# Mutations in a minibinder against an S-type pyocin domain-containing protein

The target was a bacterial S-type pyocin domain-containing protein.

Target sequence: MLSSPYGETNAKGKYSGRDYNSDKAGGPIQDLDWKTATIDREGVDKVKLHTGRFGESAENVVMIDRLEKILKGELQPTDTDKRFYTHEIRELERYRAVGVLDGVSPDDDGVTWNNTHTATLEDYKLSSDRSLLYTPEALKAGDE

Starting binder sequence: SRKELFKRLKEDEELAKEFVKENKKDLRKLGDTFDVGMSLKEQAEHLKSMGFSDEETSVLMKLFVYAYPF

A model of the two together, with the target as the first chain:
Amino acid sequence: MLSSPYGETNAKGKYSGRDYNSDKAGGPIQDLDWKTATIDREGVDKVKLHTGRFGESAENVVMIDRLEKILKGELQPTDTDKRFYTHEIRELERYRAVGVLDGVSPDDDGVTWNNTHTATLEDYKLSSDRSLLYTPEALKAGDE
Amino acid sequence: SRKELFKRLKEDEELAKEFVKENKKDLRKLGDTFDVGMSLKEQAEHLKSMGFSDEETSVLMKLFVYAYPF
């Protein structure tokens, strides 16, 4: 089989339904639990680092503002906050594992993102439903 | 021109991010035409069937990474 310019896929995410390359996803699928997350300054800074590589997004601004309020004790974390927080940090770990420097977006037509994002969803047994990672308010901000 | 714009978007990462910021709705409208479960290869072929060149398709696939929150 000839590879395409958009990379060869060899697996489909059981929970996400997405095609990806498991050999270029930054390691094997783990069995992780977002419910146990403790949101702290170090982790929020990692979220900012990783989300920032993709440019500005209203959805991420809203979610990061929520995380900052949680750090101050002004807001209690919800399941959605924990899923967003753990997802971004884990995806950052996978980016690092495939050799991408912090803050860099690889010029590969989304291949690295597709493989690492899919594997990260699988790590936590999540579908591709954006409402699992974003509050309704965050999604509404992105629509505006 | 469109050819010159897309060449610059391919070559300049910060320009690409600014272009997405300014054109997010249009890019998302285009990306929302993909069926659930389309591979990246299938998405590229869909764009080509709509009349985009190989170079334009490659640039658009790059821009979609920035157009969605994750």
């Amino acid at each position: 089989m000839l590879s395409s310019p958009y990379g060869e896929t060899n697996a489909k995410g059981k929970y996400s339904g997405r095609d990806y390359n498991s050999d270029k996803a930054g390691g094997p699928i783990q069995d992780l639990d977002w419910k146990t997350a403790t949101i702290d300054r170090e982790g929020v800074d990692k979220v900012k680092l990783h989300t920032g590589r993709f440019g500005e997004s209203a959805e991420n601004v809203v979610m990061i503002d929520r995380l900052e309020k949680i750090l101050k004790g002004e807001l209690q974390p919800t399941d959605t906050d924990k899923r967003f927080y753990t997802h971004e940090i884990r995806e950052l770990e996978r980016y690092r594992a495939v050799g991408v420097l912090d803050g860099v977006s690889p010029d590969d037509d989304g291949v690295t993102w597709n493989n690492t994002h899919t594997a990260t969803l699988e790590d936590y047994k999540l579908s591709s439903d954006r409402s699992l990672l974003y509050t309704p308010e965050a999604l509404k901000a992105g629509d505006e | 021109s469109r050819k010159e714009l897309f060449k610059r978007l391919k070559e300049d990462e910060e320009l690409a991010k600014e272009f997405v910021k300014e054109n997010k709705k249009d890019l998302r409208k285009l990306g929302d035409t993909f069926d659930v479960g389309m591979s990246l290869k299938e998405q590229a072929e869909h764009l080509k069937s709509m009349g985009f060149s190989d170079e334009e398709t490659s640039v658009l696939m790059k821009l979609f990474v920035y157009a969605y929150p994750f």

All structures and binding effects described here were computed rather than measured, and may be mistaken.

## G31A

G31 lay in helix 2 of the starting binder, which could not be placed reliably on the target. G31A was a likely improvement in predicted binding and became the template. A31 made no consistent target contact, so any benefit was probably indirect: alanine generally stabilizes a helix better than glycine.

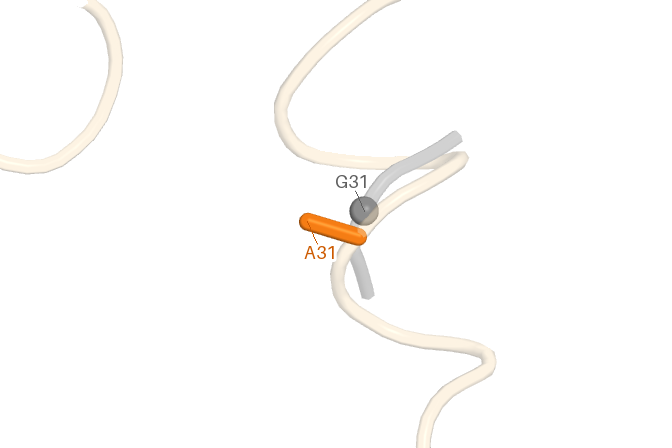
G31A, with no target residue near enough to draw; close-ups show old side chains in gray, new ones in orange and target residues in blue. These views use one predicted model apiece and draw its polar contacts as dashes; the discussion ignores those that don't recur across predictions.

## H46Y

H46, in binder helix 3, had no persistent contact with the target. The predicted effect of H46Y on binding was favorable, and the mutation was kept. Y46 made no lasting contact either, leaving the gain unexplained by the interface.

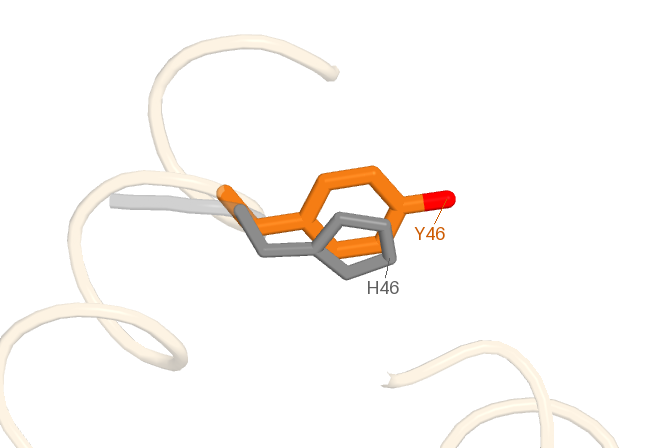
H46Y, with no target residue within drawing range.

## K17F

K17, in binder helix 2, hydrogen-bonded to the backbone of target R53 and lay against F54 and G55. Binding was modelled for K17F, which helped greatly and joined the template. F17 gave up the hydrogen bond but kept both packing partners. An aromatic ring probably suited the target's phenylalanine and exposed glycine backbone better than a flexible, charged chain.

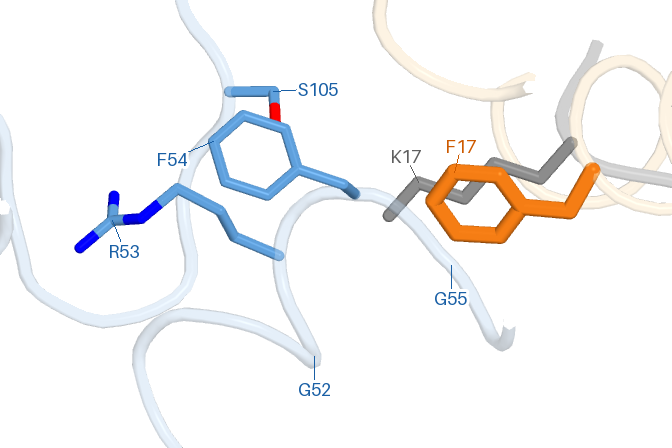
K17F beside target R53, F54, G55 and S105.

## F70V

The binder's C-terminal F70 rested against target W113, H117 and R130. The F70V variant was predicted to bind about as well as the template, which stayed unchanged. Valine reached the same three residues, suggesting that the large ring added little.

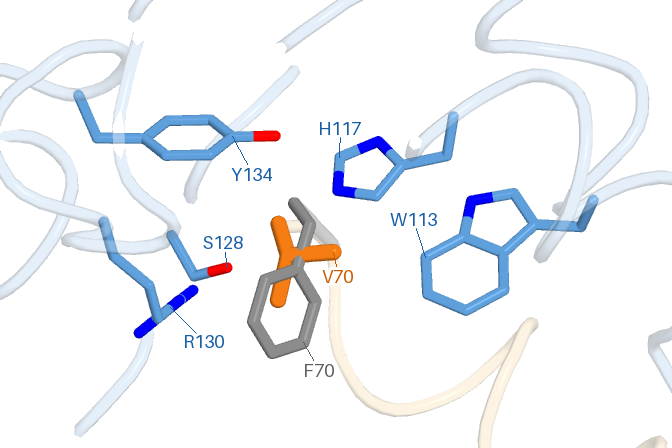
F70V beside target W113, H117 and R130.

## L40A

L40, in binder helix 3, packed against target V111 and N114. Carrying L40A, the binder was expected to bind far worse, and leucine was retained. A40 lay against target P5 and Y6 instead. Binder K24 lost its hydrogen bond to target G142, binder S39 left target D19, and binder E13 came near the like-charged target D107. Without leucine's bulk as an anchor, the binder apparently shifted.

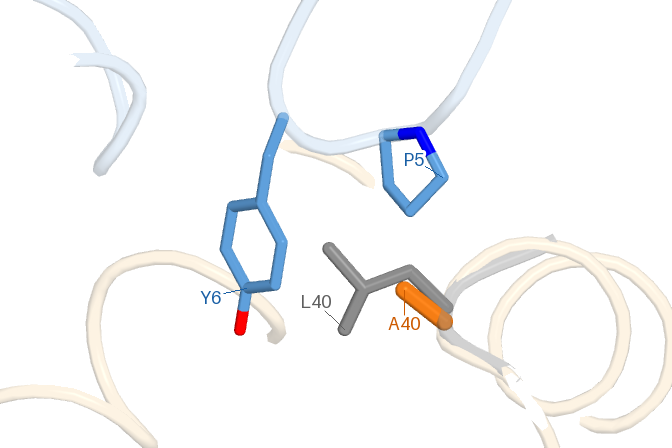
L40A with target P5 and Y6, the old binder superimposed on the new pose.

## P69I

P69, in the binder's C-terminal loop, touched target S57, E59 and Y134, while its backbone hydrogen-bonded to R130. Predicted binding was sharply diminished by P69I, which was discarded. The variant had no reliable placement on the target. Proline's ring restricts the backbone and may have held the tail in a shape that isoleucine could not maintain.

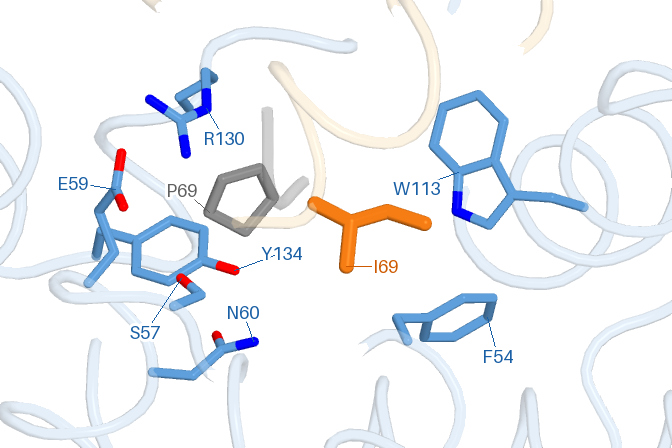
P69I among target S57, E59, R130 and Y134.

## F70Q

Binder F70, still in contact with target W113, H117 and R130, was next replaced by glutamine. F70Q was a likely improvement in computed binding and was carried forward. Q70 kept the packing against W113 and made a backbone hydrogen bond to H117, although its R130 contact disappeared and binder P69 left target Y134. A neutral, polar residue may have seated the terminus better for that bond.

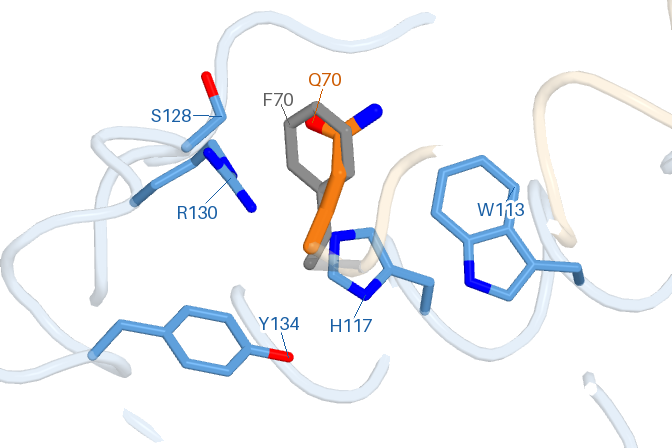
F70Q beside target W113, H117, R130 and Y134.

## Y68L

Y68, in the binder's tail, lay against target R130. The predicted effect of Y68L was strongly detrimental, so tyrosine stayed. L68 found no stable partner. Binder P69 lost its contact with target S57 and its hydrogen bond to R130, packing against R130 and Y134 instead. Tyrosine's fit against the arginine had probably positioned the whole tail.

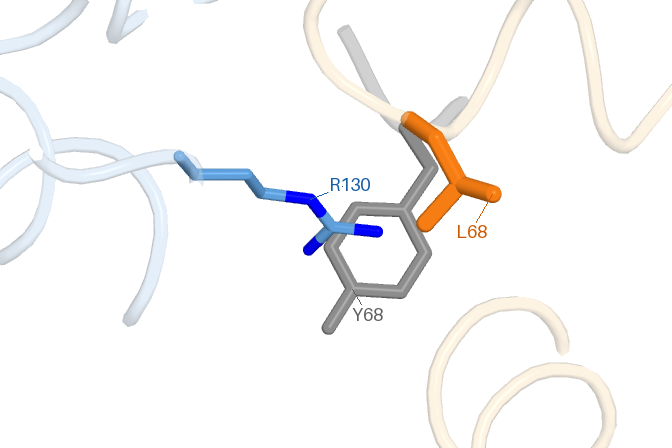
Y68L beside target R130.

## L40A in the Q70 background

Binder L40 still contacted target V111 and N114 in the template containing Q70. Binding was recomputed for L40A, which hurt badly and was set aside. A40 again moved to target P5 and Y6, and the contacts of binder K24 and S39 were again lost. A new salt bridge between binder K10 and target D109 did not compensate, reinforcing the view of leucine as an anchor.

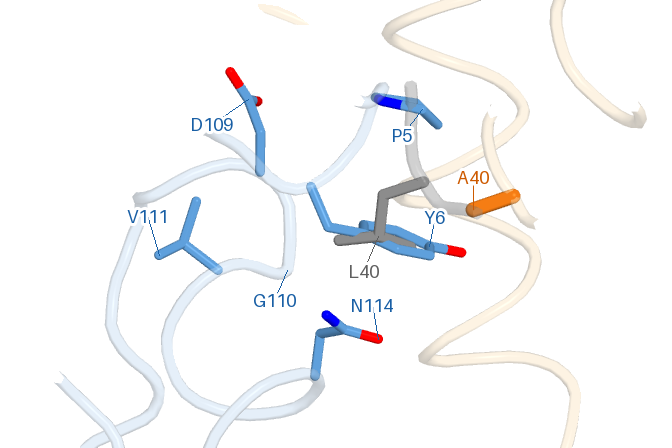
L40A with target P5, Y6, V111 and N114.

## Y68E

Y68E placed a negative charge where the binder's tyrosine packed against target R130. The variant was predicted to be a far weaker binder than the template and was dropped. E68 did form a salt bridge with R130, as did binder K24 with target E59. However, binder R28 lost its hydrogen bond to target G142, and binder P69 lost both its S57 contact and its R130 hydrogen bond. Charge pairing apparently could not replace tyrosine's shape.

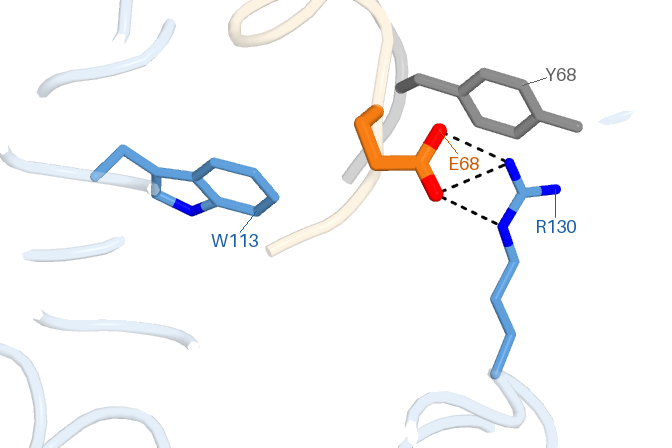
Y68E beside target W113 and R130.

## K25Q

K25, in binder helix 2, only grazed target D143 and E144. Carrying K25Q, the binder was expected to bind much like the template, and lysine remained. Q25 hydrogen-bonded to the backbone of target G142 and D143. At the probably mobile end of the target chain, such bonds may have been worth no more than lysine's loose attraction to the acidic residues.

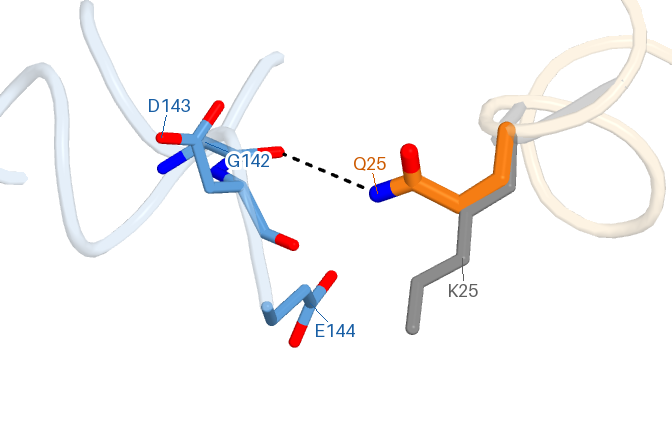
K25Q near target G142, D143 and E144.

## Y66R

Y66, in binder helix 4, packed against target F54 and S105. Modelled binding was severely diminished by Y66R, which was not adopted. No dependable bound arrangement emerged. The mutation probably removed aromatic packing against F54, and it also brought a positive charge near target R53.

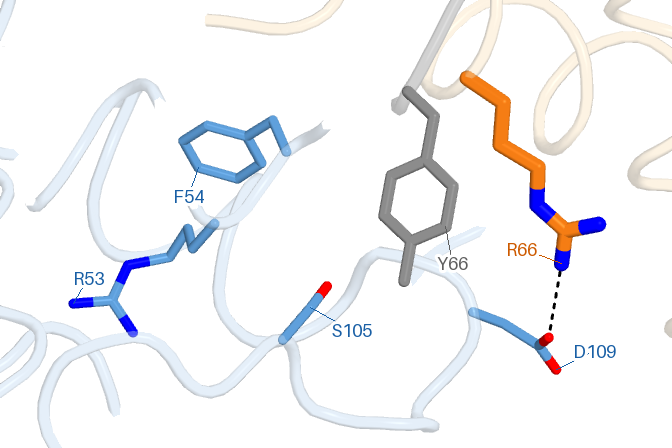
Y66R among target R53, F54, S105 and D109.

## F17Y

F17Y added a hydroxyl to the binder ring lying against target F54 and G55. It was likely a major setback for predicted binding, and phenylalanine was kept. The variant could not be positioned with confidence, so no contacts explained the loss. The site had tolerated flexible lysine, but a hydroxyl fixed at the tip of a rigid ring may have lacked room or a partner.

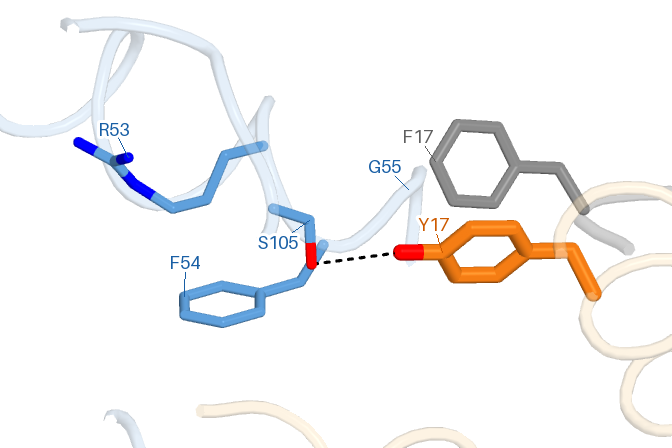
F17Y beside target R53, F54, G55 and S105.

## K41V

K41, in binder helix 3, brushed target M1 and Y6. The computed effect of K41V on binding was highly detrimental, and the template was unchanged. V41 made similarly faint contacts, with target S4, Y6 and G7, which did not account for the result. One possibility was that β-branched valine disturbed the helix next to L40.

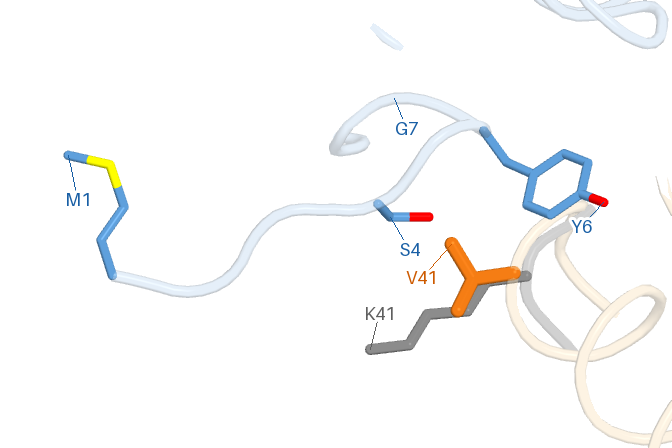
K41V near target M1, S4, Y6 and G7.

## Q70K

Binder Q70 packed against target W113 and made a backbone hydrogen bond to H117. Binding was predicted for Q70K, which hurt it greatly and was rejected. K70 lay against target F54 and W113 without the H117 bond. Binder Y68 left target R130, and binder P69 lost its S57 contact and R130 hydrogen bond. Since three uncharged residues had been tolerated here, a positive charge near R130 may have displaced the tail.

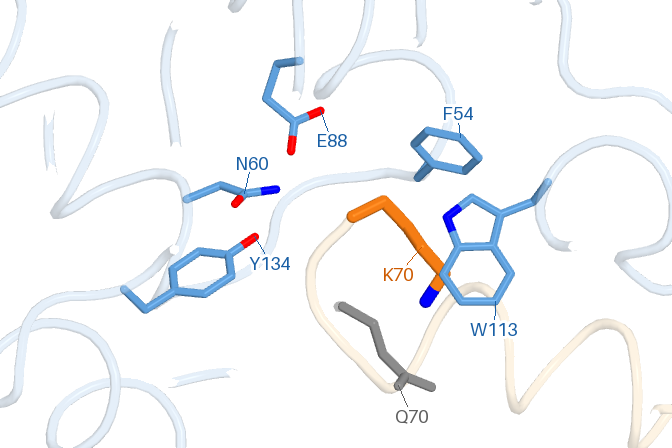
Q70K with target F54, N60, E88 and W113, the old binder superimposed on the new pose.

## Y68W

Y68W enlarged the binder ring resting on target R130. The variant was predicted to be a much weaker binder than the template and was not kept. W68 still packed against R130, but binder P69 exchanged target S57 for Y134, as it had with leucine and glutamate at position 68. Aromatic character alone seemed insufficient; tyrosine's particular dimensions probably kept the proline seated.

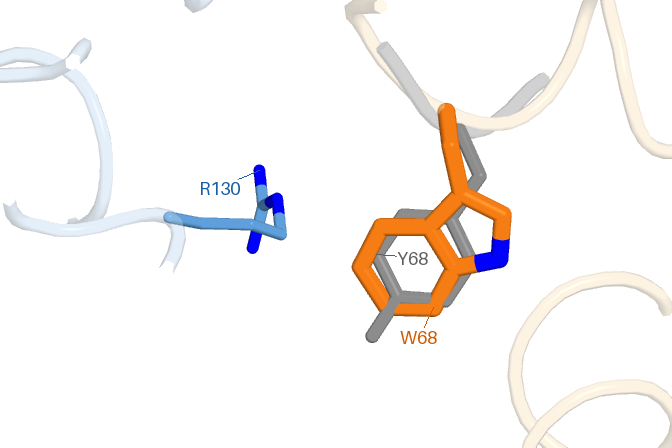
Y68W beside target R130.

## The final design

The best design combined G31A, H46Y, K17F and F70Q. It was predicted to bind far better than the starting binder, with a confidently modelled interface.

Final binder sequence: SRKELFKRLKEDEELAFEFVKENKKDLRKLADTFDVGMSLKEQAEYLKSMGFSDEETSVLMKLFVYAYPQ

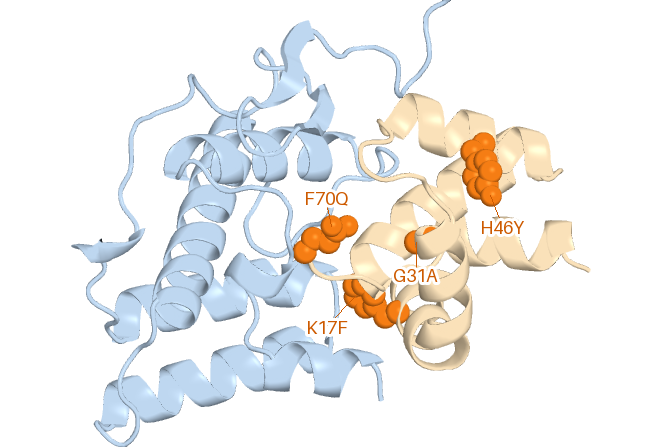
The final complex, with the target in pale blue, the binder in pale orange and the side chains that differ from the start as orange spheres.

## What the target wanted from a binder

The predictions favored aromatic packing around target F54, supplied by binder F17 and Y66, and the nonpolar bulk of binder L40 against target V111 and N114. In the binder's tail they favored tyrosine at 68 against target R130, proline at 69 against S57 and E59, and neutral glutamine at 70 beside W113 and H117. Without direct contacts, binder A31 and Y46 were also preferred.

Other binder residues completed the modelled interface but were never varied. K24 and R28 hydrogen-bonded to target G142, R28 paired with target E59, and S58 hydrogen-bonded to target D109. A44 and M61 covered target Y6, and V65 lay against target F54 and W113.

The predictions argued against tyrosine at binder position 17, alanine at 40, valine at 41, positive charge at 66 or 70, and every replacement tried for Y68 or P69. New salt bridges did not rescue variants that lost their packing, and extra hydrogen bonds from position 25 brought no clear predicted gain.